Nanobody swaps against a transthyretin/hydroxyisourate hydrolase domain protein

The target is a transthyretin/hydroxyisourate hydrolase domain-containing protein from Alphaproteobacteria.

Target sequence: MTLKFTTHILNGTDGTHASGVGIELRNQAGGEPLFVGETDAGGRLQCEIASERVAADGRLELIISNGGFWLGREIPRSAPQVVEEMAIRMRIPERQGHYHAPVMLSPNSFSCWWSA

Starting nanobody, numbered sequentially along the chain: QVQLAESGGGLVQAGGSLRLSCAASGRTDGILLMGWFRQAPGKERDFVAGITLFNGRTYYADSVKGRFTITRDNYKNTLYLQMDSLKPEDTAVYYCKGVERTSGSTDQDDVWGQGTLVTVSS

This is the structural model for those sequences.
Amino acid sequence: MTLKFTTHILNGTDGTHASGVGIELRNQAGGEPLFVGETDAGGRLQCEIASERVAADGRLELIISNGGFWLGREIPRSAPQVVEEMAIRMRIPERQGHYHAPVMLSPNSFSCWWSA
Amino acid sequence: QVQLAESGGGLVQAGGSLRLSCAASGRTDGILLMGWFRQAPGKERDFVAGITLFNGRTYYADSVKGRFTITRDNYKNTLYLQMDSLKPEDTAVYYCKGVERTSGSTDQDDVWGQGTLVTVSS
């Protein structure tokens, strides 16, 4: 049995794909991270995790490390970059199946939604 | 291809300290996570500690928190495990692990070292 997680990350300033964005998925209780990866050229990432590695309570944390993505980009703004990562705590109802979490990034804001 | 080589294992008395090293060579620019695992005789390989390279976040097994410290030297591509307050139950072969960047990441992309033996005598 496996848990499949996928994401698609977009650059909210221009509608392009957000490539090279670091992603970690972990059990909230700690231990070895369930996966670590980066989005590909199309801004996408997918992984499959053995259900036995997912904590029985289904409490996960998705971490999106976007600080490096904005570094070196020349985007007009009136304030410094302060958001370097986002953490989304969730409880999945089943430790198997497919979970998709698209993300729209902006320099100091984001949106993420759940889609199955 | 990435290759990992552990060193620093040995015999130490309980309460003592050791520092393990893991040198990464080859195509190291795609490594996202490095970590340490250990395997005692007759047991499964257990997670010890890990560090995510793009943000420096560290992870520890509960059994080693407060006693072990994972660090990395970016210039030397070397991972360290400082092991303090060692106990006989820390006796194991310690393995270095690297996780490479892949589209659609899986455990199959893991790279392992050959291991270094740590023996903690009472």
């Amino acid at each position: 049995m496996t848990l499949k997680f996928t994401t698609h990350i977009l650059n909210g300033t221009d509608g392009t794909h957000a490539s090279g964005v670091g992603i970690e998925l972990r059990n909230q209780a700690g231990g070895e991270p369930l996966f670590v990866g980066e989005t590909d050229a199309g801004g996408r990432l997918q992984c499959e995790i053995a259900s036995e590695r997912v904590a029985a309570d289904g409490r996960l944390e998705l971490i999106i490390s976007n600080g490096g993505f904005w570094l070196g980009r020349e985007i007009p703004r009136s304030a410094p970059q302060v958001v370097e990562e986002m953490a989304i705590r969730m409880r999945i109802p089943e430790r198997q199946g497919h979970y998709h979490a698209p993300v729209m990034l902006s320099p100091n804001s984001f949106s993420c939604w759940w889609s199955a | 291809q990435v290759q990992l080589a552990e060193s620093g294992g040995g015999l130490v008395q309980a309460g003592g300290s050791l520092r393990l090293s893991c040198a990464a060579s080859g195509r190291t620019d795609g490594i996202l996570l490095m970590g340490w695992f250990r395997q005692a005789p007759g047991k499964e390989r257990d997670f010890v500690a890990g560090i995510t390279l793009f943000n420096g976040r560290t992870y520890y097994a509960d059994s080693v928190k407060g006693r072990f410290t994972i660090t990395r030297d970016n210039y030397k591509n070397t991972l360290y495990l400082q092991m303090d307050s060692l106990k006989p139950e820390d006796t194991a072969v310690y393995y270095c692990k690297g996780v490479e960047r892949t589209s659609g990441s899986t455990d199959q992309d893991d790279v392992w070292g050959q291991g270094t033996l740590v023996t903690v005598s009472s």

All structures and binding outcomes here are computed, not measured.

Is Q108V likely to strengthen binding? No, it probably weakens it. In the binder's CDR3, Q108 has no lasting contact with the target, and valine only grazes target V36. Binder T106 also comes to rest against target D40. These contacts do not explain the loss. The starting design remains the baseline.

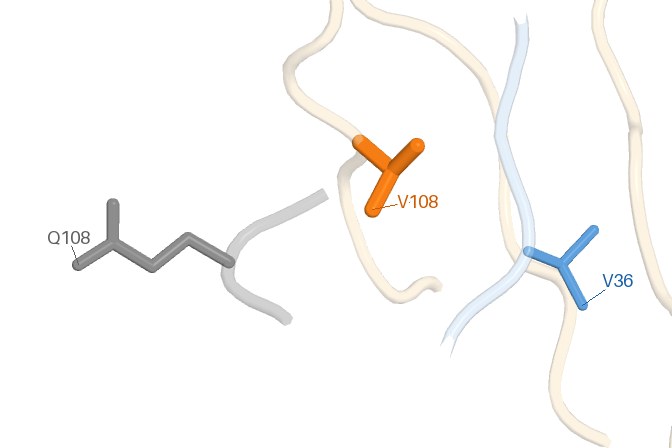
Q108V near target V36, with the old binder overlaid on the new pose, the old side chain gray, the new one orange and target residues blue. Only one of the repeated predictions is pictured each time, with dashes for its possible hydrogen bonds; the discussion ignores those that don't recur across predictions.

If the binder carried R101V and D107A, would its predicted binding get stronger? No, it would weaken greatly. In CDR3, R101 forms a salt bridge with target E38, whereas valine just brushes target V36 and G37. Position 107 makes no stable contact either way. Binder S103 and G104 gain hydrogen bonds to the target backbone at T39 and E38. Losing a polar partner for the E38 side chain is a plausible cause, though the two swaps are not separated.

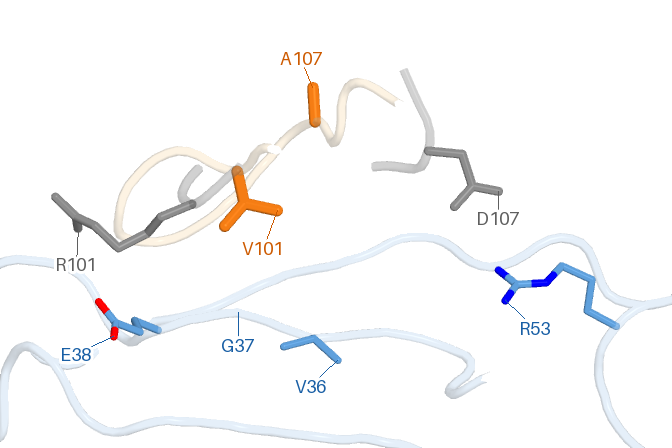
R101V and D107A, with target V36, G37, E38 and R53.

Is F54W a predicted upgrade? No, a large downgrade. F54, in CDR2, lies against G22, E24, V36 and S65 on the target's strands. Tryptophan keeps all of these and adds target I23, so lost contacts are not the explanation. The larger ring may fit poorly on a patch that accommodates phenylalanine.

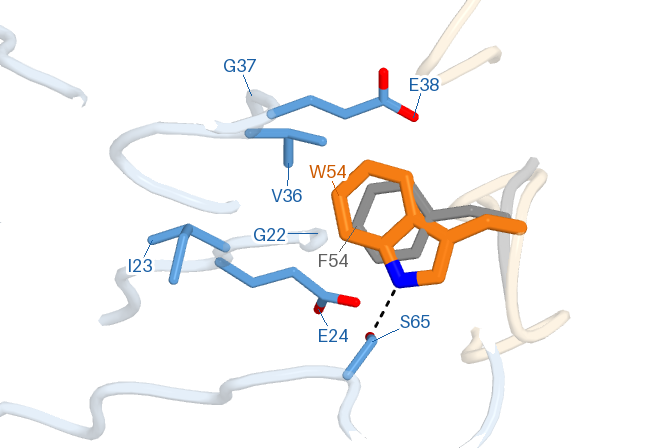
F54W, with target G22, I23, E24, V36 and S65.

What is the net effect on predicted binding of Y59V? A large net loss. Y59, in CDR2, hydrogen-bonds to target E24 and rests against target R26 and P33. Valine, short and without a hydroxyl, keeps only P33. Binder T52, F54 and N55 also lose contacts with E24, despite new ones from F54 to target I23 and N55 to target E85. The tyrosine appears to help organize CDR2 around E24.

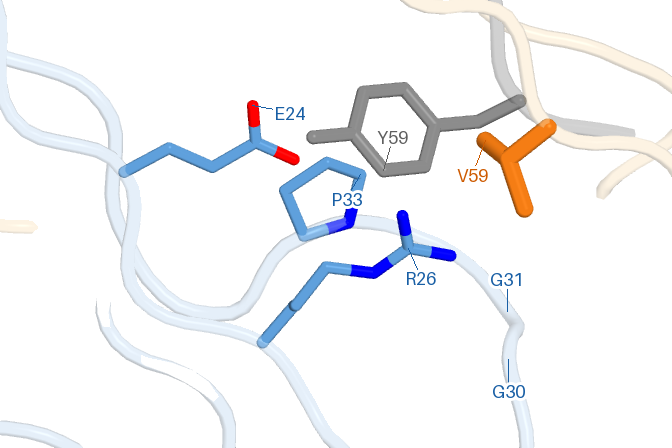
Y59V, with target E24, R26 and P33.

Does the T52R mutant retain less predicted affinity than the baseline? Yes, far less. T52, in CDR2, sits against target E24 and hydrogen-bonds to it. Arginine might seem a natural partner for glutamate, but the mutant yields no reliable bound arrangement. The long side chain may lack room, although its contacts cannot be judged.

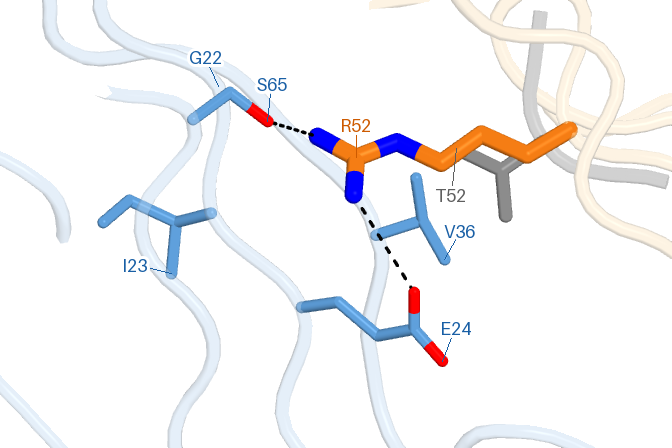
T52R, with target E24, V36 and S65.

How do T52V and S105T together alter the predicted interaction? They enhance it. V52 gives up the hydrogen bond to target E24 but still leans on that residue and now also on target V36. Binder R57 gains packing against E24. In CDR3, position 105 goes from grazing target Q46, C47 and E48 to grazing F35, Q46 and C47. Valine is about the size of threonine and may offer V36 a better nonpolar partner, but neither swap is tested alone. Both enter the baseline.

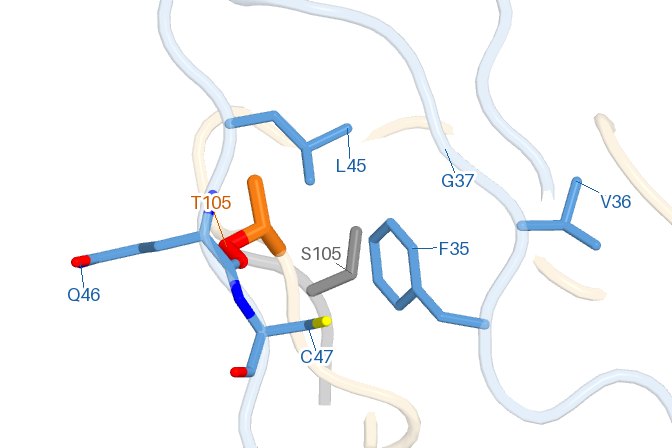
S105T, with target F35, Q46 and C47.

Is Y59D with T105E likely to strengthen binding? No, it probably weakens it. D59 forms a salt bridge with target R26 and touches target G31, but puts negative charge beside target E24, where tyrosine offered a hydrogen bond. E105 loses threonine's light contacts. Binder L33 leaves target P33, and binder N55 trades its bond to E24 for one to target E85. Repulsion and the missing ring may outweigh the new bridge, though T105E could contribute.

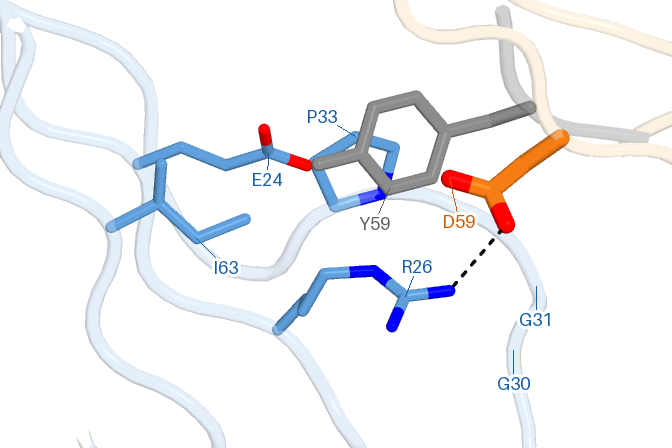
Y59D, with target E24, R26 and G31.

If the binder carried L33Y and F54S, would its predicted binding get stronger? No, it would stay about the same. In CDR1, Y33 keeps leucine's contacts with target P33 and V36 and adds target E32. S54 loses the ring's hold on target G22, V36 and S65. The binder also shifts: its L32 leaves target G37, its T106 meets target D40, and its Q108 hydrogen-bonds to the backbone of target V36. Gains and losses may cancel, and the baseline is unchanged.

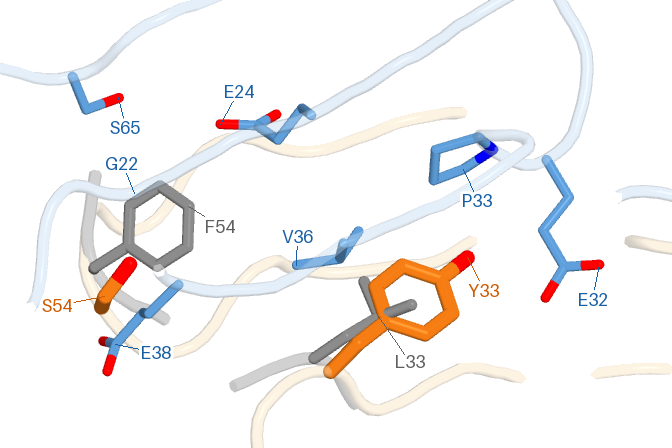
F54S and L33Y, with target G22, E32, P33, V36 and S65.

Is L33Y alone a predicted upgrade? Yes, an upgrade. Tyrosine covers target P33 and V36 as leucine does, and also lies against target E32 and hydrogen-bonds to it. A ring tipped with a hydroxyl seems well matched to nonpolar surface bordered by an acid. This suggests that F54S offsets the benefit in the previous mutant. L33Y joins the baseline.

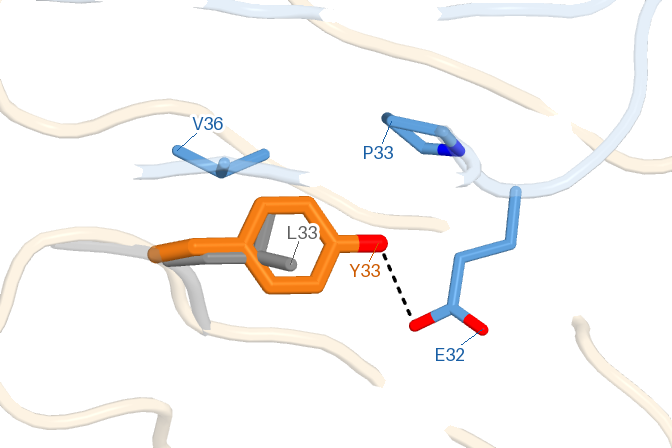
L33Y, with target E32, P33 and V36.

What is the net effect on predicted binding of R101N? Essentially none. Arginine's packing and salt bridge with target E38 give way to a hydrogen bond from asparagine to the same residue. A neutral polar partner apparently serves as well as a charged one here. The baseline keeps R101.

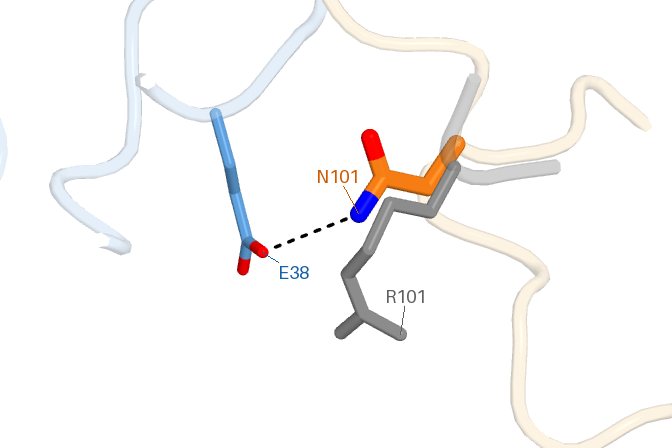
R101N, with target E38.

Does the mutant with F54S and T106S retain less predicted affinity than the baseline? Yes, it retains less. Serine at 54 again gives up the contacts with target G22, V36 and S65, and binder Y33 loses its hydrogen bond to target E32. In CDR3, S106 rests on target L45, whereas threonine skims target F35 and Q46. The missing phenylalanine is the likelier cause, consistent with the earlier F54S mutant.

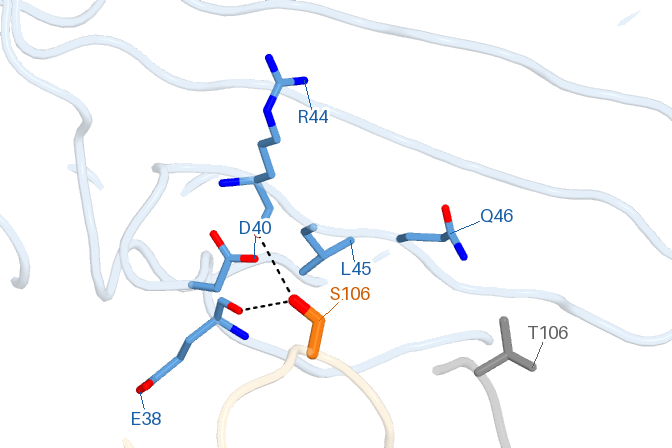
T106S near target L45 and Q46, with the old binder overlaid on the new pose.

How do F54V and N55D together alter the predicted interaction? They diminish it greatly. Of phenylalanine's contacts, valine keeps only a faint touch on target S65. Next door in CDR2, N55 hydrogen-bonds to target E24 and S65. Aspartate keeps the S65 bond but brings negative charge close to target E24 and E85. Lost packing and repulsion probably both count, in unknown shares.

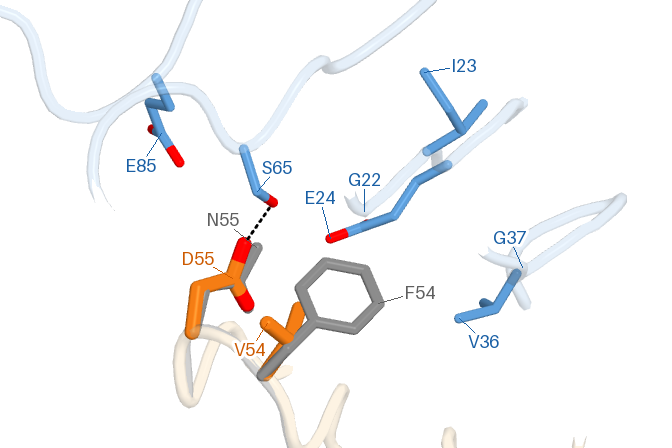
F54V and N55D, with target G22, E24, V36, S65 and E85.

Is Y33K likely to strengthen binding? No, it probably weakens it sharply. Lysine makes a salt bridge with target E32 and still touches target V36, but loses the packing against E32 and P33. Binder framework residues F37 and F47 lose contact with target E32 and G31 respectively, and binder V52 leaves target E24. Since even leucine covers P33, that nonpolar contact may matter more than pairing charges.

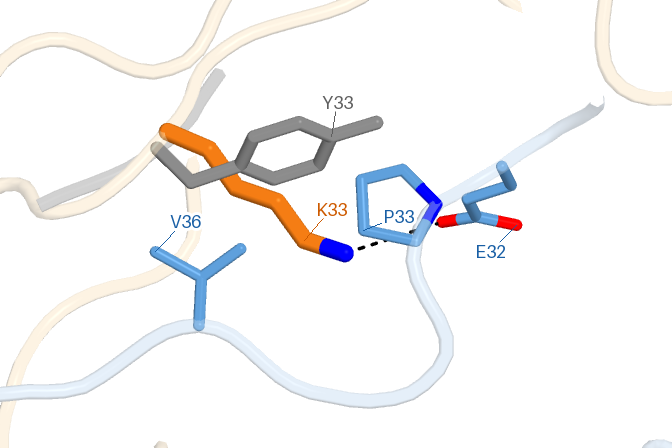
Y33K, with target E32, P33 and V36.

If the binder carried R57N and T106F, would its predicted binding get stronger? No, it would stay about the same. R57, in CDR2, forms salt bridges with target E24 and E85 and lies against E24 and I63. Asparagine drops the packing but hydrogen-bonds to both acids. F106 settles on target Q46 and E48, where threonine has only glancing contacts nearby. Either both swaps are tolerated or one offsets the other, and neither is kept.

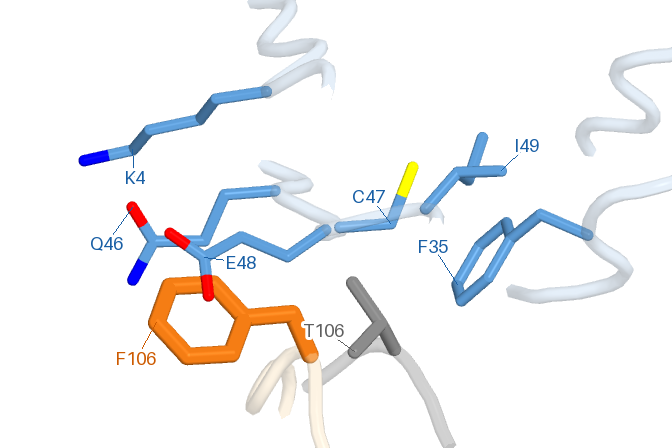
T106F, with target F35, Q46 and E48.

Is G104D a predicted upgrade? No, more of a sidegrade. In CDR3, aspartate presses against target Q46, which glycine hardly reaches. Binder T102 gains a backbone hydrogen bond with target E38, and binder S103 meets target T39 and D40. The extra contacts bring no evident benefit, for reasons that are unclear, and G104 stays.

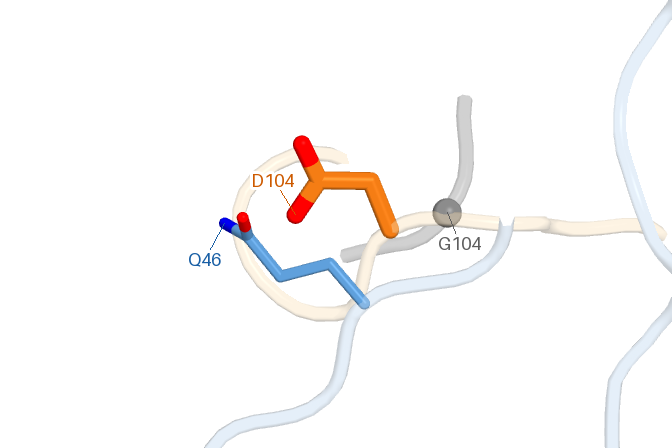
G104D, with target Q46.

What is the net effect on predicted binding of L32E with R57F? A net loss. In CDR1, L32 lies against target G37 and E38. Glutamate keeps the G37 contact but sets like charge beside E38. F57 rests on target E85, giving up both salt bridges and the packing on target E24 and I63. Binder F54 gains contacts with target E24, G37 and E38. Either swap could be responsible, since each makes a poorer partner for acids.

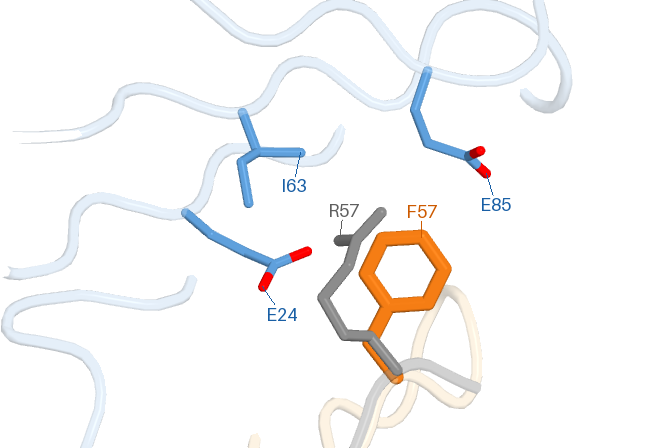
R57F, with target E24, I63 and E85.

Does the Y59K mutant retain less predicted affinity than the baseline? Yes, far less. Lysine forms a salt bridge with target E24 and keeps the contact with P33, but places positive charge near target R26, on which tyrosine rests. Binder Y33 loses its hydrogen bond to target E32, and binder V52 and N55 lose their contacts with E24. Between an acid and a base, either charge meets some repulsion, which may be why a long, neutral hydrogen-bond donor fares best.

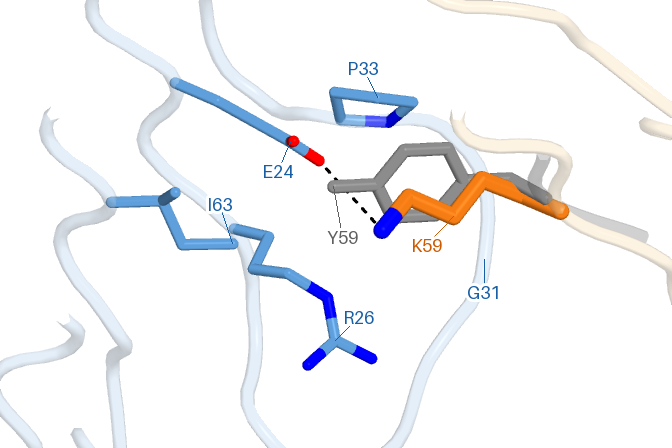
Y59K, with target E24, R26 and P33.

The best design overall carries L33Y, T52V and S105T. It is predicted to bind far better than the starting nanobody, with a confidently modelled interface.

Final sequence: QVQLAESGGGLVQAGGSLRLSCAASGRTDGILYMGWFRQAPGKERDFVAGIVLFNGRTYYADSVKGRFTITRDNYKNTLYLQMDSLKPEDTAVYYCKGVERTSGTTDQDDVWGQGTLVTVSS

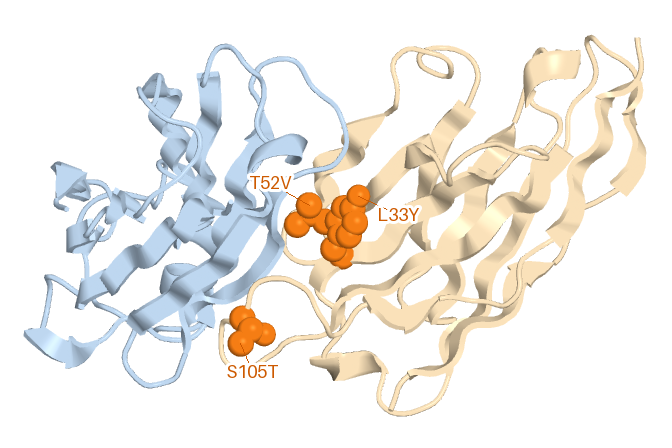
The whole final complex, with the target pale blue, the binder pale orange and side chains that differ from the start as orange spheres.

What does this target want from a binder? The predictions favor nonpolar cover for target P33 and V36, with hydrogen-bond donors for the surrounding glutamates. Three binder rings stand out: Y33 against target E32, P33 and V36, F54 against target G22, V36 and S65, and Y59 between target E24 and R26. Position 52 appears to suit a compact side chain such as valine.

Binder N55 and R57 supply polar partners for target E24, with R57 also reaching E85. Position 101 does the same for target E38, as either arginine or asparagine. Binder L32 covers target G37 and E38, while F37, F47 and K97 gather around target E32.

The predictions argue against trading either tyrosine for a salt bridge, enlarging or shrinking F54, and putting arginine at 52. Mutants with acids at binder positions 32, 55 or 59 also fare worse, though each carries a second swap. Extra contacts from binder positions 104 to 108 are no dependable route to stronger predicted binding.